A binder for this site on the protein translation factor SUI1 homolog faces a mixed chemical problem. The surface, built from loops and parts of helices, sets greasy side chains beside acidic ones and exposed backbone. Covering the greasy patches is favorable, but any polar group that loses its water in the process needs a new partner.

Target sequence: MKDKNFTGIPKELQPWEGFDRNNEVVKISVDKRRYGKVVTLIEGIDPKVEDINEIAKSLKKKVASGGTVKDGKIIELQGDHRETARAQLESMGFKVQMV

Starting nanobody: QVQLVESGGGLVQPGGSLRLSCAASGFMFKYFRMNWVRQPPGKGLEWVSGIRGLKKIPTYADSVEGRFTIIRDNDKKMVYLQMTSLKTEDTAVYYCAKDKVNIKRPPDDLSGLDSEGQGTQVTVSS

In silico complex, binder last:
Amino acid sequence: MKDKNFTGIPKELQPWEGFDRNNEVVKISVDKRRYGKVVTLIEGIDPKVEDINEIAKSLKKKVASGGTVKDGKIIELQGDHRETARAQLESMGFKVQMV
Amino acid sequence: QVQLVESGGGLVQPGGSLRLSCAASGFMFKYFRMNWVRQPPGKGLEWVSGIRGLKKIPTYADSVEGRFTIIRDNDKKMVYLQMTSLKTEDTAVYYCAKDKVNIKRPPDDLSGLDSEGQGTQVTVSS
């Protein structure tokens, strides 16, 4: 059975018209490091409203790899884990963009 | 499959109290913001309260702040709405809803919510 959705309240009555949609998406990319190594970067999770350390812990467990939180808001995973991280983040309710 | 099952409604007098429950399954509950939305008789949907998943930060509509308390239990996958000082204008069907995605938006933006339940009727009548 398809999900019920609440509809019918026009969004144009909201003060959020013109809101920057890039703030609505978690971005996943890779960054090349020395000696042919890569890291997966996960950006756009707002640490004021999300527990980024718990999210990072869940991701590290899922990819079975090391990682860290940089600047309190960027998750780094050792290696190229873009697809696994995408799937896990989507199951946690995040909209994800591969960059 | 997402399932949200509301219960705990009933008939109460003005000034009374009720506690609504929502049992959730079929999704990674602790990561999603959960919400209560109500539909008064003959009126549209009205967001009541929401609570963030991991940090459990609650928010309330102005009309219920100070009277209602939203609570979540991530281990049991339950959301509650403790209602006190009930008024006749609180009469409505109450729905439990999850955010479709965790994005930055006003807490009362109904377009970003999903509901799977039939709701629970709260009637406040003298």

Every structure and every effect on binding described here comes from computation rather than measurement. Residues are numbered sequentially along each chain, not by an antibody scheme, and CDR1, CDR2 and CDR3 are the nanobody's variable loops. All mutations are in the binder. Each variant is made from, and compared with, the baseline: the best design up to that point.

## Variant 1

What does p.Ile103Ser + p.Lys104Arg do in CDR3? The pair is predicted to stabilize the complex and becomes the baseline. Ile103 merely rests against target Glu24, whereas serine hydrogen-bonds to it. Arg104 keeps lysine's salt bridge to target Asp46, trades target Phe19 for Glu17, and bonds to Glu24 through its backbone.

Polar partners plausibly suit this acidic patch, though neither mutation can be credited alone. The pose also shifts: binder Leu45 gains backbone hydrogen bonds with target Thr7, and binder Trp47 meets target Pro10, while some packing on target Phe6 is lost.

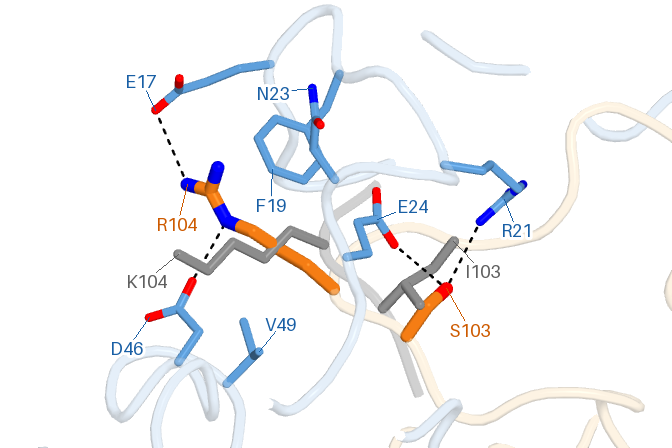
The site of p.Ile103Ser + p.Lys104Arg, with old side chains in gray, new ones in orange and target residues, including Glu17, Glu24 and Asp46, in blue. Here and below, any dashes link polar atoms that lie close in one sampled model; the text counts only contacts that most of the models share.

## Variant 2

How does p.Phe32His + p.Leu110Asn fare? It is predicted to destabilize the complex greatly. In the baseline, binder Phe32 lies against target Met92 and Gly93, and binder Leu110 against target Phe6. The variant yields no reliable pose, so its contacts are unknown, but making two hydrophobic contacts more polar is a likely cost.

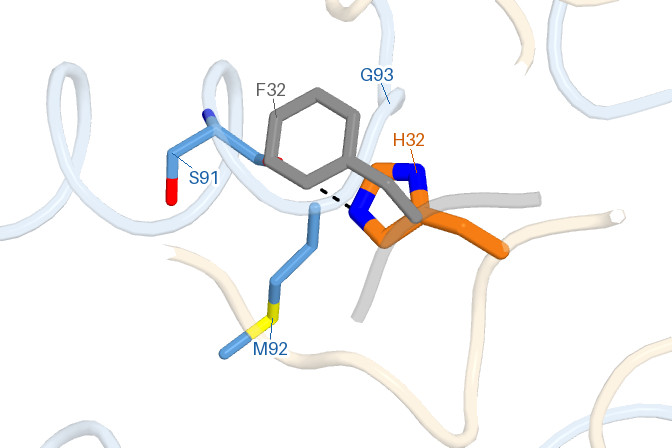
The p.Phe32His mutation beside target Ser91, Met92 and Gly93.

## Variant 3

Does moving a methyl branch, as in p.Leu113Ile, matter? Yes, it is predicted to destabilize the complex. Leu113, late in CDR3, only grazes target Phe6, and isoleucine holds no consistent contact. The binder shifts, bringing its Arg104 against target Val49 but losing the bonds to target Thr7 and the packing on Pro10. The effect may therefore be indirect, through the shape of the loop.

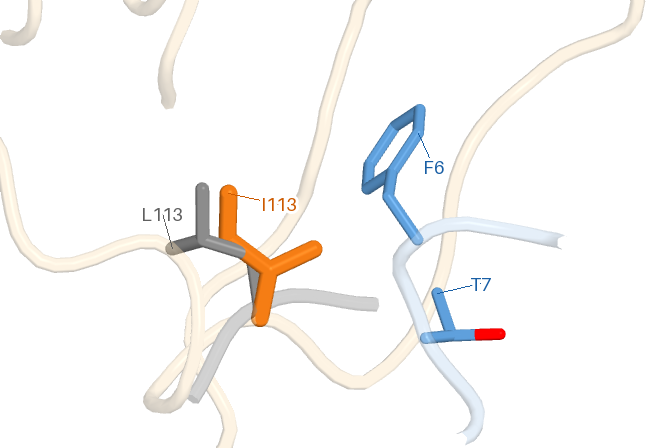
The p.Leu113Ile mutation near target Phe6 and Thr7, with the old binder overlaid on the new pose.

## Variant 4

What happens when p.Tyr31Phe removes a hydroxyl from CDR1? Predicted stability is essentially unchanged, and the baseline keeps tyrosine. Both rings sit against the target's helical Ile55 and Met92, suggesting that the ring does the work here. The pose shifts and binder Leu45 loses its bonds to target Thr7, so that loss need not be costly by itself.

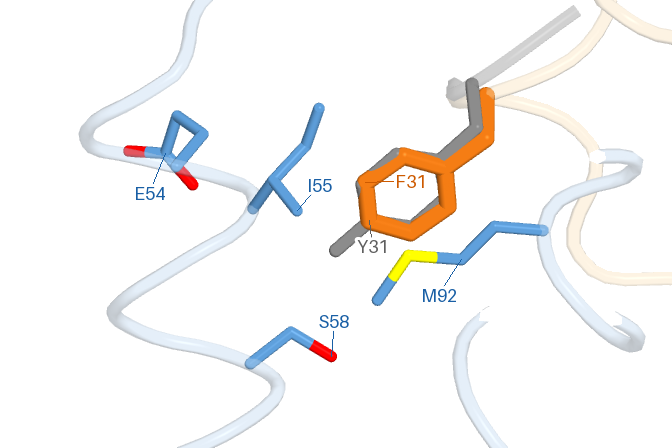
The p.Tyr31Phe mutation among target Glu54, Ile55, Ser58 and Met92.

## Variant 5

What comes of p.Ser103Val + p.Arg104Lys? Together they are predicted to destabilize the complex. Valine cannot reproduce serine's hydrogen bond and only brushes target Asn23 and Glu24. Lysine makes no salt bridge to target Asp46 here, although it does in the starting design, so its role seems to depend on context. The shifted pose also gives up the target Thr7 bonds and Pro10 packing.

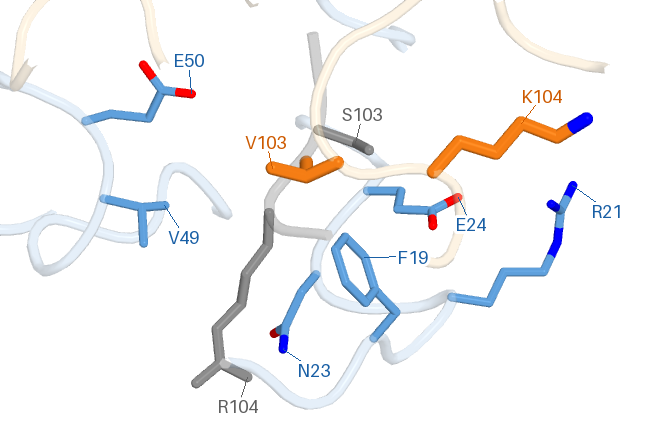
The p.Ser103Val + p.Arg104Lys pair near target Phe19, Asn23 and Glu24, with the old binder overlaid on the new pose.

## Variant 6

How does CDR2 respond to p.Lys55His? The prediction is a strongly destabilized complex. Binder Lys55 hydrogen-bonds to the backbone of target Pro47 and lies along Val49 and Glu50 in the same loop. No dependable pose emerges with histidine, which is shorter and mostly neutral and probably cannot match that reach.

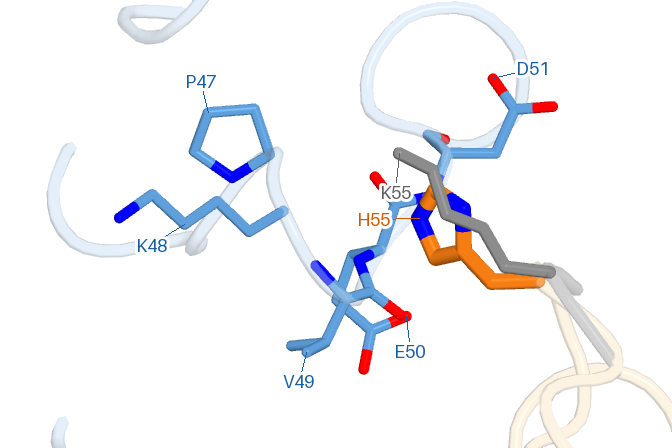
The p.Lys55His variant placed on the baseline pose, by target Pro47, Val49 and Glu50.

## Variant 7

What is the effect of p.Lys55Trp + p.Arg104Asn? This pair is predicted to destabilize the complex, and its placement is uncertain. It replaces the side chains that bond to the target's Pro47 backbone and Asp46 carboxylate. Losing two long, positive residues beside acidic loops is a plausible cause, but their shares cannot be separated.

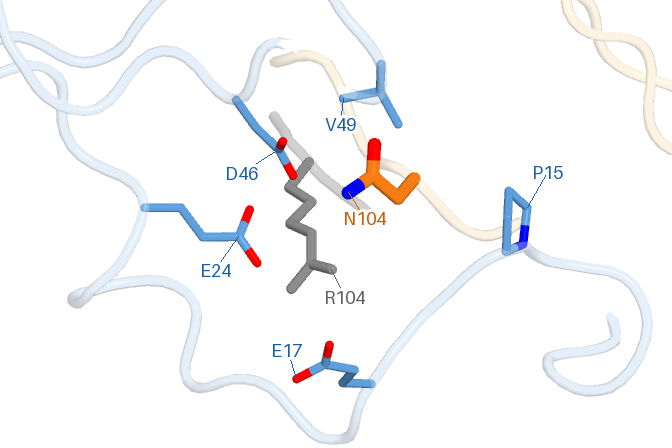
The p.Arg104Asn mutation near target Glu17, Glu24 and Asp46, with the variant placed on the baseline pose.

## Variant 8

Where does p.Leu54Asn + p.Arg105Glu lead? It leads to a large predicted destabilization, with no trustworthy pose. Binder Leu54 packs against target Asp51, Glu54 and Ile55, and binder Arg105 against target Trp16 and Phe19. Asparagine offers less nonpolar surface, and glutamate generally suits aromatic faces less well than arginine. Either could be responsible.

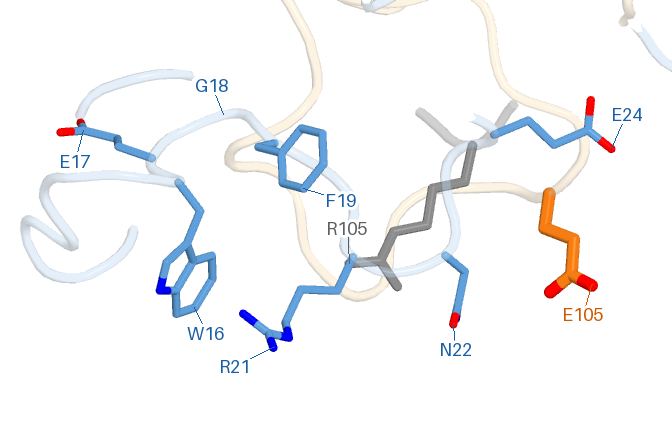
The p.Arg105Glu mutation beside target Trp16, Glu17 and Phe19.

## Variant 9

What does p.Ser103His + p.Pro106Ser change? The complex is predicted to be destabilized. In the baseline, Ser103 bonds to target Glu24 and Pro106 leans on target Trp16. The new contacts cannot be assigned, but histidine may fit poorly in serine's space, and removing proline may loosen CDR3.

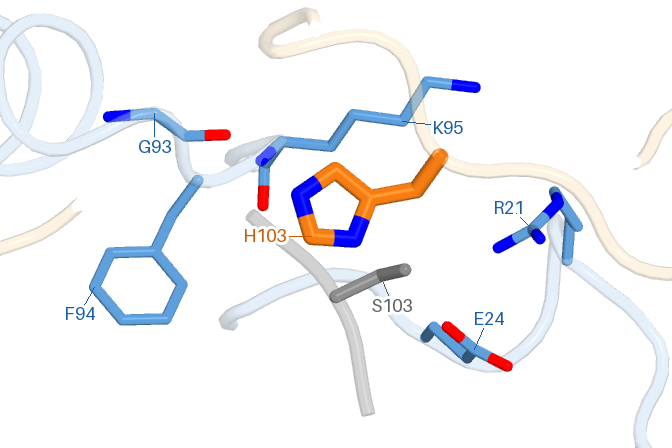
The p.Ser103His mutation near target Arg21, Glu24 and Lys95, with the variant placed on the baseline pose.

## Variant 10

How does p.Phe32Thr + p.Leu110Met compare with the baseline? It is predicted to destabilize the complex severely and gives no clear binding geometry. Methionine keeps position 110 greasy for target Phe6, though with a different shape, while threonine offers target Met92 and Gly93 much less surface than a ring. As in variant 2, both positions change, so neither can be singled out.

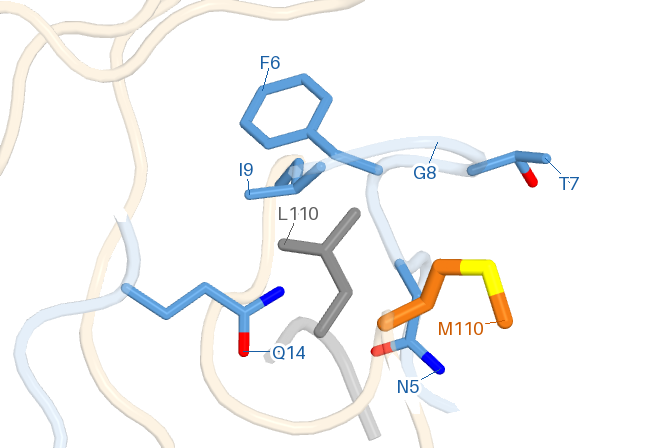
The p.Leu110Met mutation near target Asn5, Phe6 and Ile9.

## Variant 11

What follows from p.Arg52Met + p.Leu54Ile in CDR2? Strong destabilization is predicted, and the pose is unresolved. Binder Arg52 touches target Val49 and forms a salt bridge with target Glu50, which neutral methionine cannot do. Isoleucine also reshapes the side chain facing target Asp51, Glu54 and Ile55, so charge, fit or both may matter.

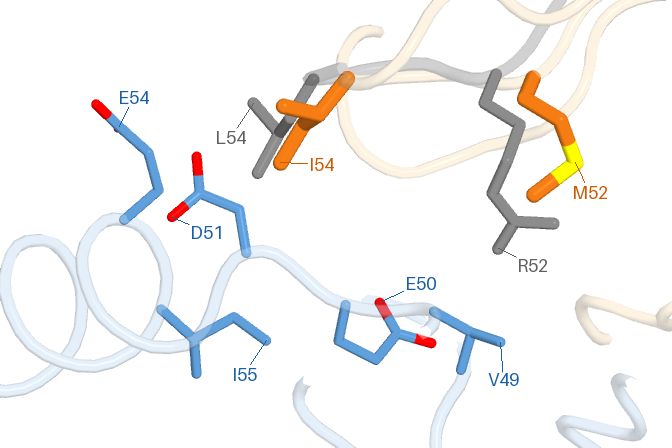
The p.Arg52Met + p.Leu54Ile pair beside target Val49, Glu50, Asp51, Glu54 and Ile55.

## Variant 12

What do two tyrosines, p.Lys30Tyr + p.Thr59Tyr, bring? They are predicted to destabilize the complex sharply. Binder Lys30 pairs with Glu54 on a target helix, while binder Thr59 hardly reaches target Leu13. Without a credible new pose, the missing salt bridge is the obvious suspect, but crowding at position 59 remains possible.

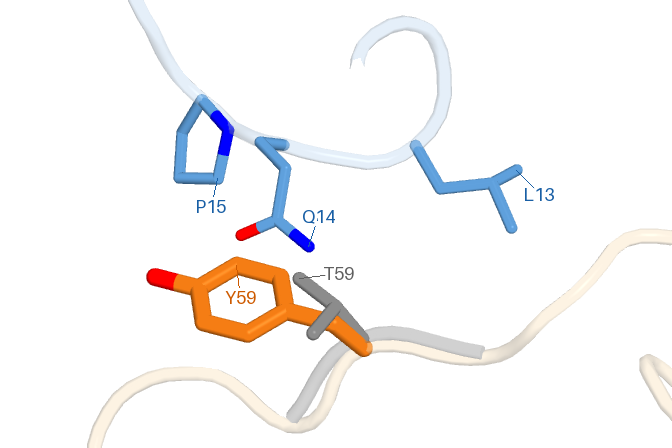
The p.Thr59Tyr mutation near target Leu13, Gln14 and Pro15, with the variant placed on the baseline pose.

## Variant 13

What happens when p.Asp109Asn turns a CDR3 acid into an amide? It is predicted to stabilize the complex greatly, and it joins Ser103 and Arg104 in the baseline. Aspartate only skims target Ile9, whereas asparagine settles against target Asn5. As the pose shifts, binder Trp47 gains packing on target Phe6 and a backbone hydrogen bond with target Thr7, and binder Phe32 reaches target Ser91. Binder Asn102 loses a bond to target Glu50.

A neutral amide is easier to withdraw from water than a carboxylate, which may let CDR3 lie closer to the target's N-terminal segment. The gain probably reflects this wider rearrangement as well as the local contact.

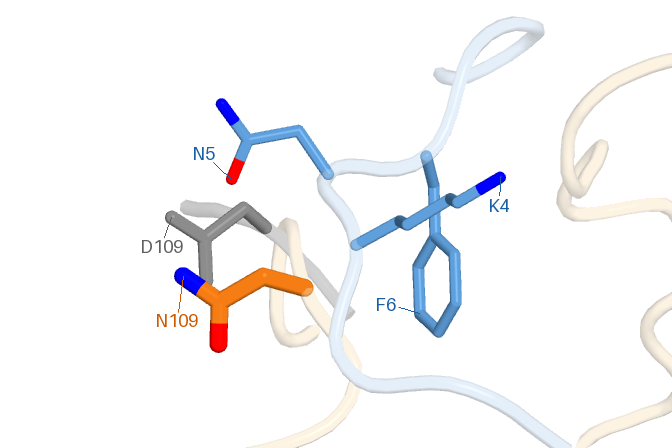
The p.Asp109Asn mutation by target Lys4, Asn5 and Phe6, with the old binder overlaid on the new pose.

## Variant 14

How does this baseline respond to p.Arg52Gln + p.Pro106Asn? The pair is predicted to destabilize the complex strongly. Arg52 packs against target Val49, bonds to its backbone and pairs with target Glu50; glutamine instead touches target Leu13. Position 106 leaves Leu13 for target Pro10 and a hydrogen bond to the backbone of target Lys11, and binder Pro107 meets target Phe6. These gains apparently cannot repay the loss of arginine's interactions, proline's rigidity or both.

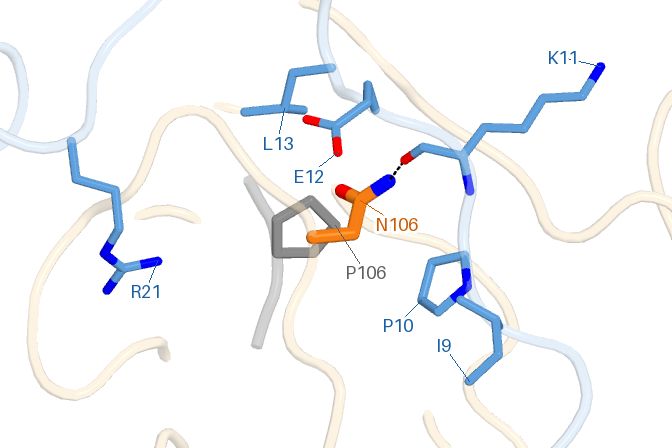
The p.Pro106Asn mutation near target Pro10, Lys11 and Leu13.

## Variant 15

What results from p.Tyr31Leu + p.Asp108Thr? The complex is predicted to be heavily destabilized, with no settled pose. Binder Tyr31 now hydrogen-bonds to target Ser58 as well as covering target Met92, and leucine lacks both hydroxyl and ring. Binder Asp108 bonds to target Phe6 backbone to backbone, which threonine could in principle preserve, so its part is unclear.

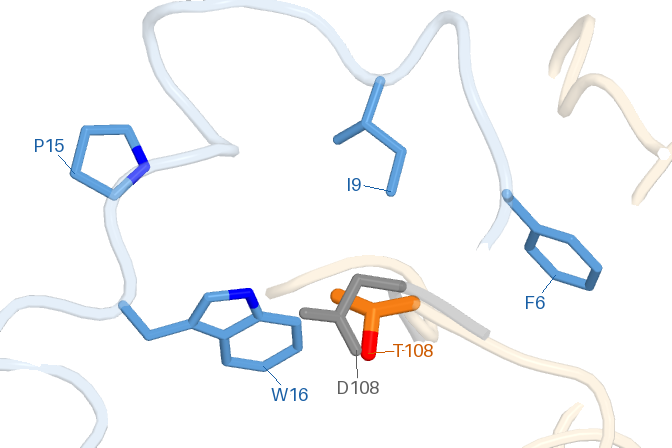
The p.Asp108Thr mutation among target Phe6, Ile9, Pro15 and Trp16.

## Variant 16

What does p.Tyr31Leu do alone? It too is predicted to destabilize the complex greatly, again leaving the pose undefined. This mutation could thus account for the previous result, although that does not show p.Asp108Thr to be harmless. Since phenylalanine is tolerated in variant 4, the aromatic ring against target Met92 seems important. That comparison uses an earlier baseline, however, and the bond to target Ser58 may now contribute.

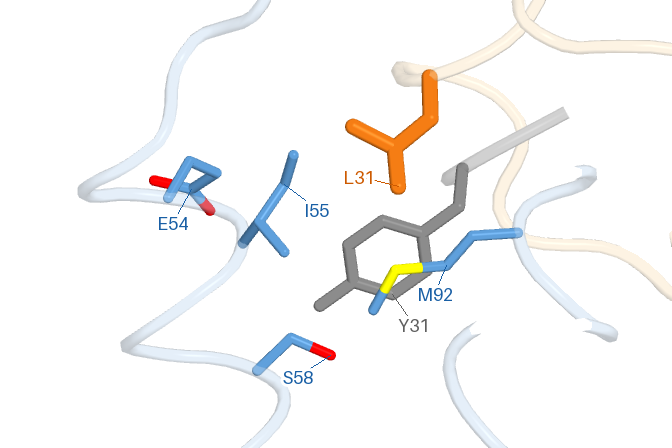
The p.Tyr31Leu mutation facing target Ile55, Ser58 and Met92.

## Variant 17

How does p.Lys30Arg + p.Leu110Asn turn out? A large destabilization is predicted, and no firm contacts can be read. Arginine retains the charge that Lys30 presents to target Glu54, though its geometry differs. Binder Leu110 now nestles among target Met1, Asp3 and Phe6, with a backbone bond to target Lys4. A polar side chain there seems the likelier cause, but it is never tested alone.

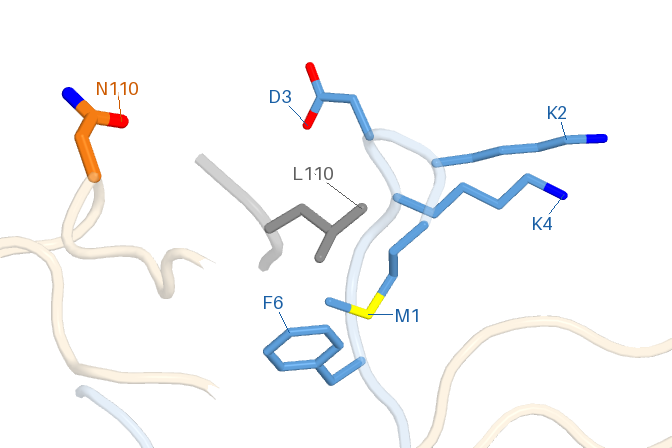
The p.Leu110Asn mutation near target Met1, Asp3, Lys4 and Phe6, with the variant placed on the baseline pose.

## Variant 18

What does a larger ring, from p.Pro106Trp, do? It is predicted to destabilize the complex, so proline stays. Both side chains contact target Leu13, and tryptophan's bulk finds no new partner. Meanwhile binder Arg52 loses its hydrogen bond to the backbone of target Val49. Proline may help by holding CDR3 in a shape that suits the surrounding interface.

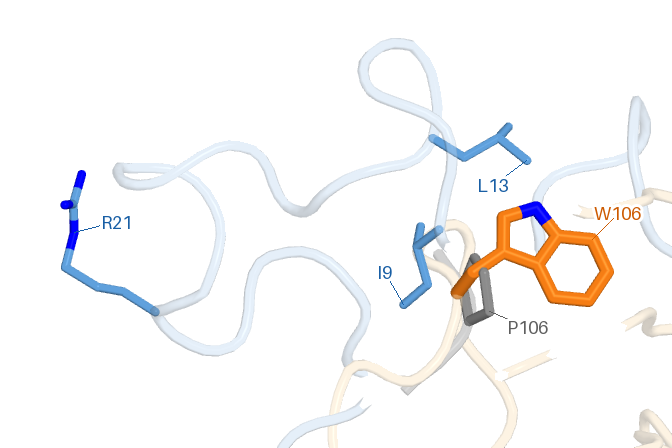
The p.Pro106Trp mutation beside target Ile9, Leu13 and Arg21.

## What the target favors

The best design is variant 13, which carries p.Ile103Ser + p.Lys104Arg + p.Asp109Asn. It is predicted to form a far more stable complex than the starting nanobody, with moderate confidence in the modelled interface.

Final nanobody: QVQLVESGGGLVQPGGSLRLSCAASGFMFKYFRMNWVRQPPGKGLEWVSGIRGLKKIPTYADSVEGRFTIIRDNDKKMVYLQMTSLKTEDTAVYYCAKDKVNSRRPPDNLSGLDSEGQGTQVTVSS

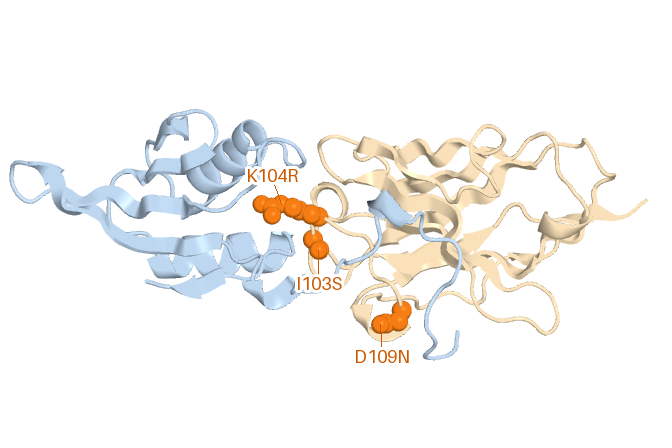
The whole final complex, with the target in pale blue, the binder in pale orange and the side chains that differ from the start as orange spheres.

Against the target's helices, the predictions favor aromatic residues at binder positions 31 and 32, covering target Met92, with Lys30 and Leu54 of the binder beside target Glu54. Along the acidic loops, they favor long, positive side chains at binder positions 52, 55 and 104, and a small hydrogen-bonding residue at 103 for target Glu24. At the target's N-terminal segment, they favor neutral Asn109 in the binder, with its Leu110, Leu113 and framework residues Val37, Leu45 and Trp47 gathered around target Phe6. Binder Arg105 and Pro106 lie against target Leu13.

The evidence is most direct at positions 31, 55, 106, 109 and 113, which are mutated singly; the rest relies on paired mutations or modelled contacts. The predictions argue against removing positive charge near the target's acids, making hydrophobic contacts polar, restoring the acid at 109, or replacing Pro106. Even a mild change in CDR3, such as leucine to isoleucine at 113, can move the whole binder and lower predicted stability.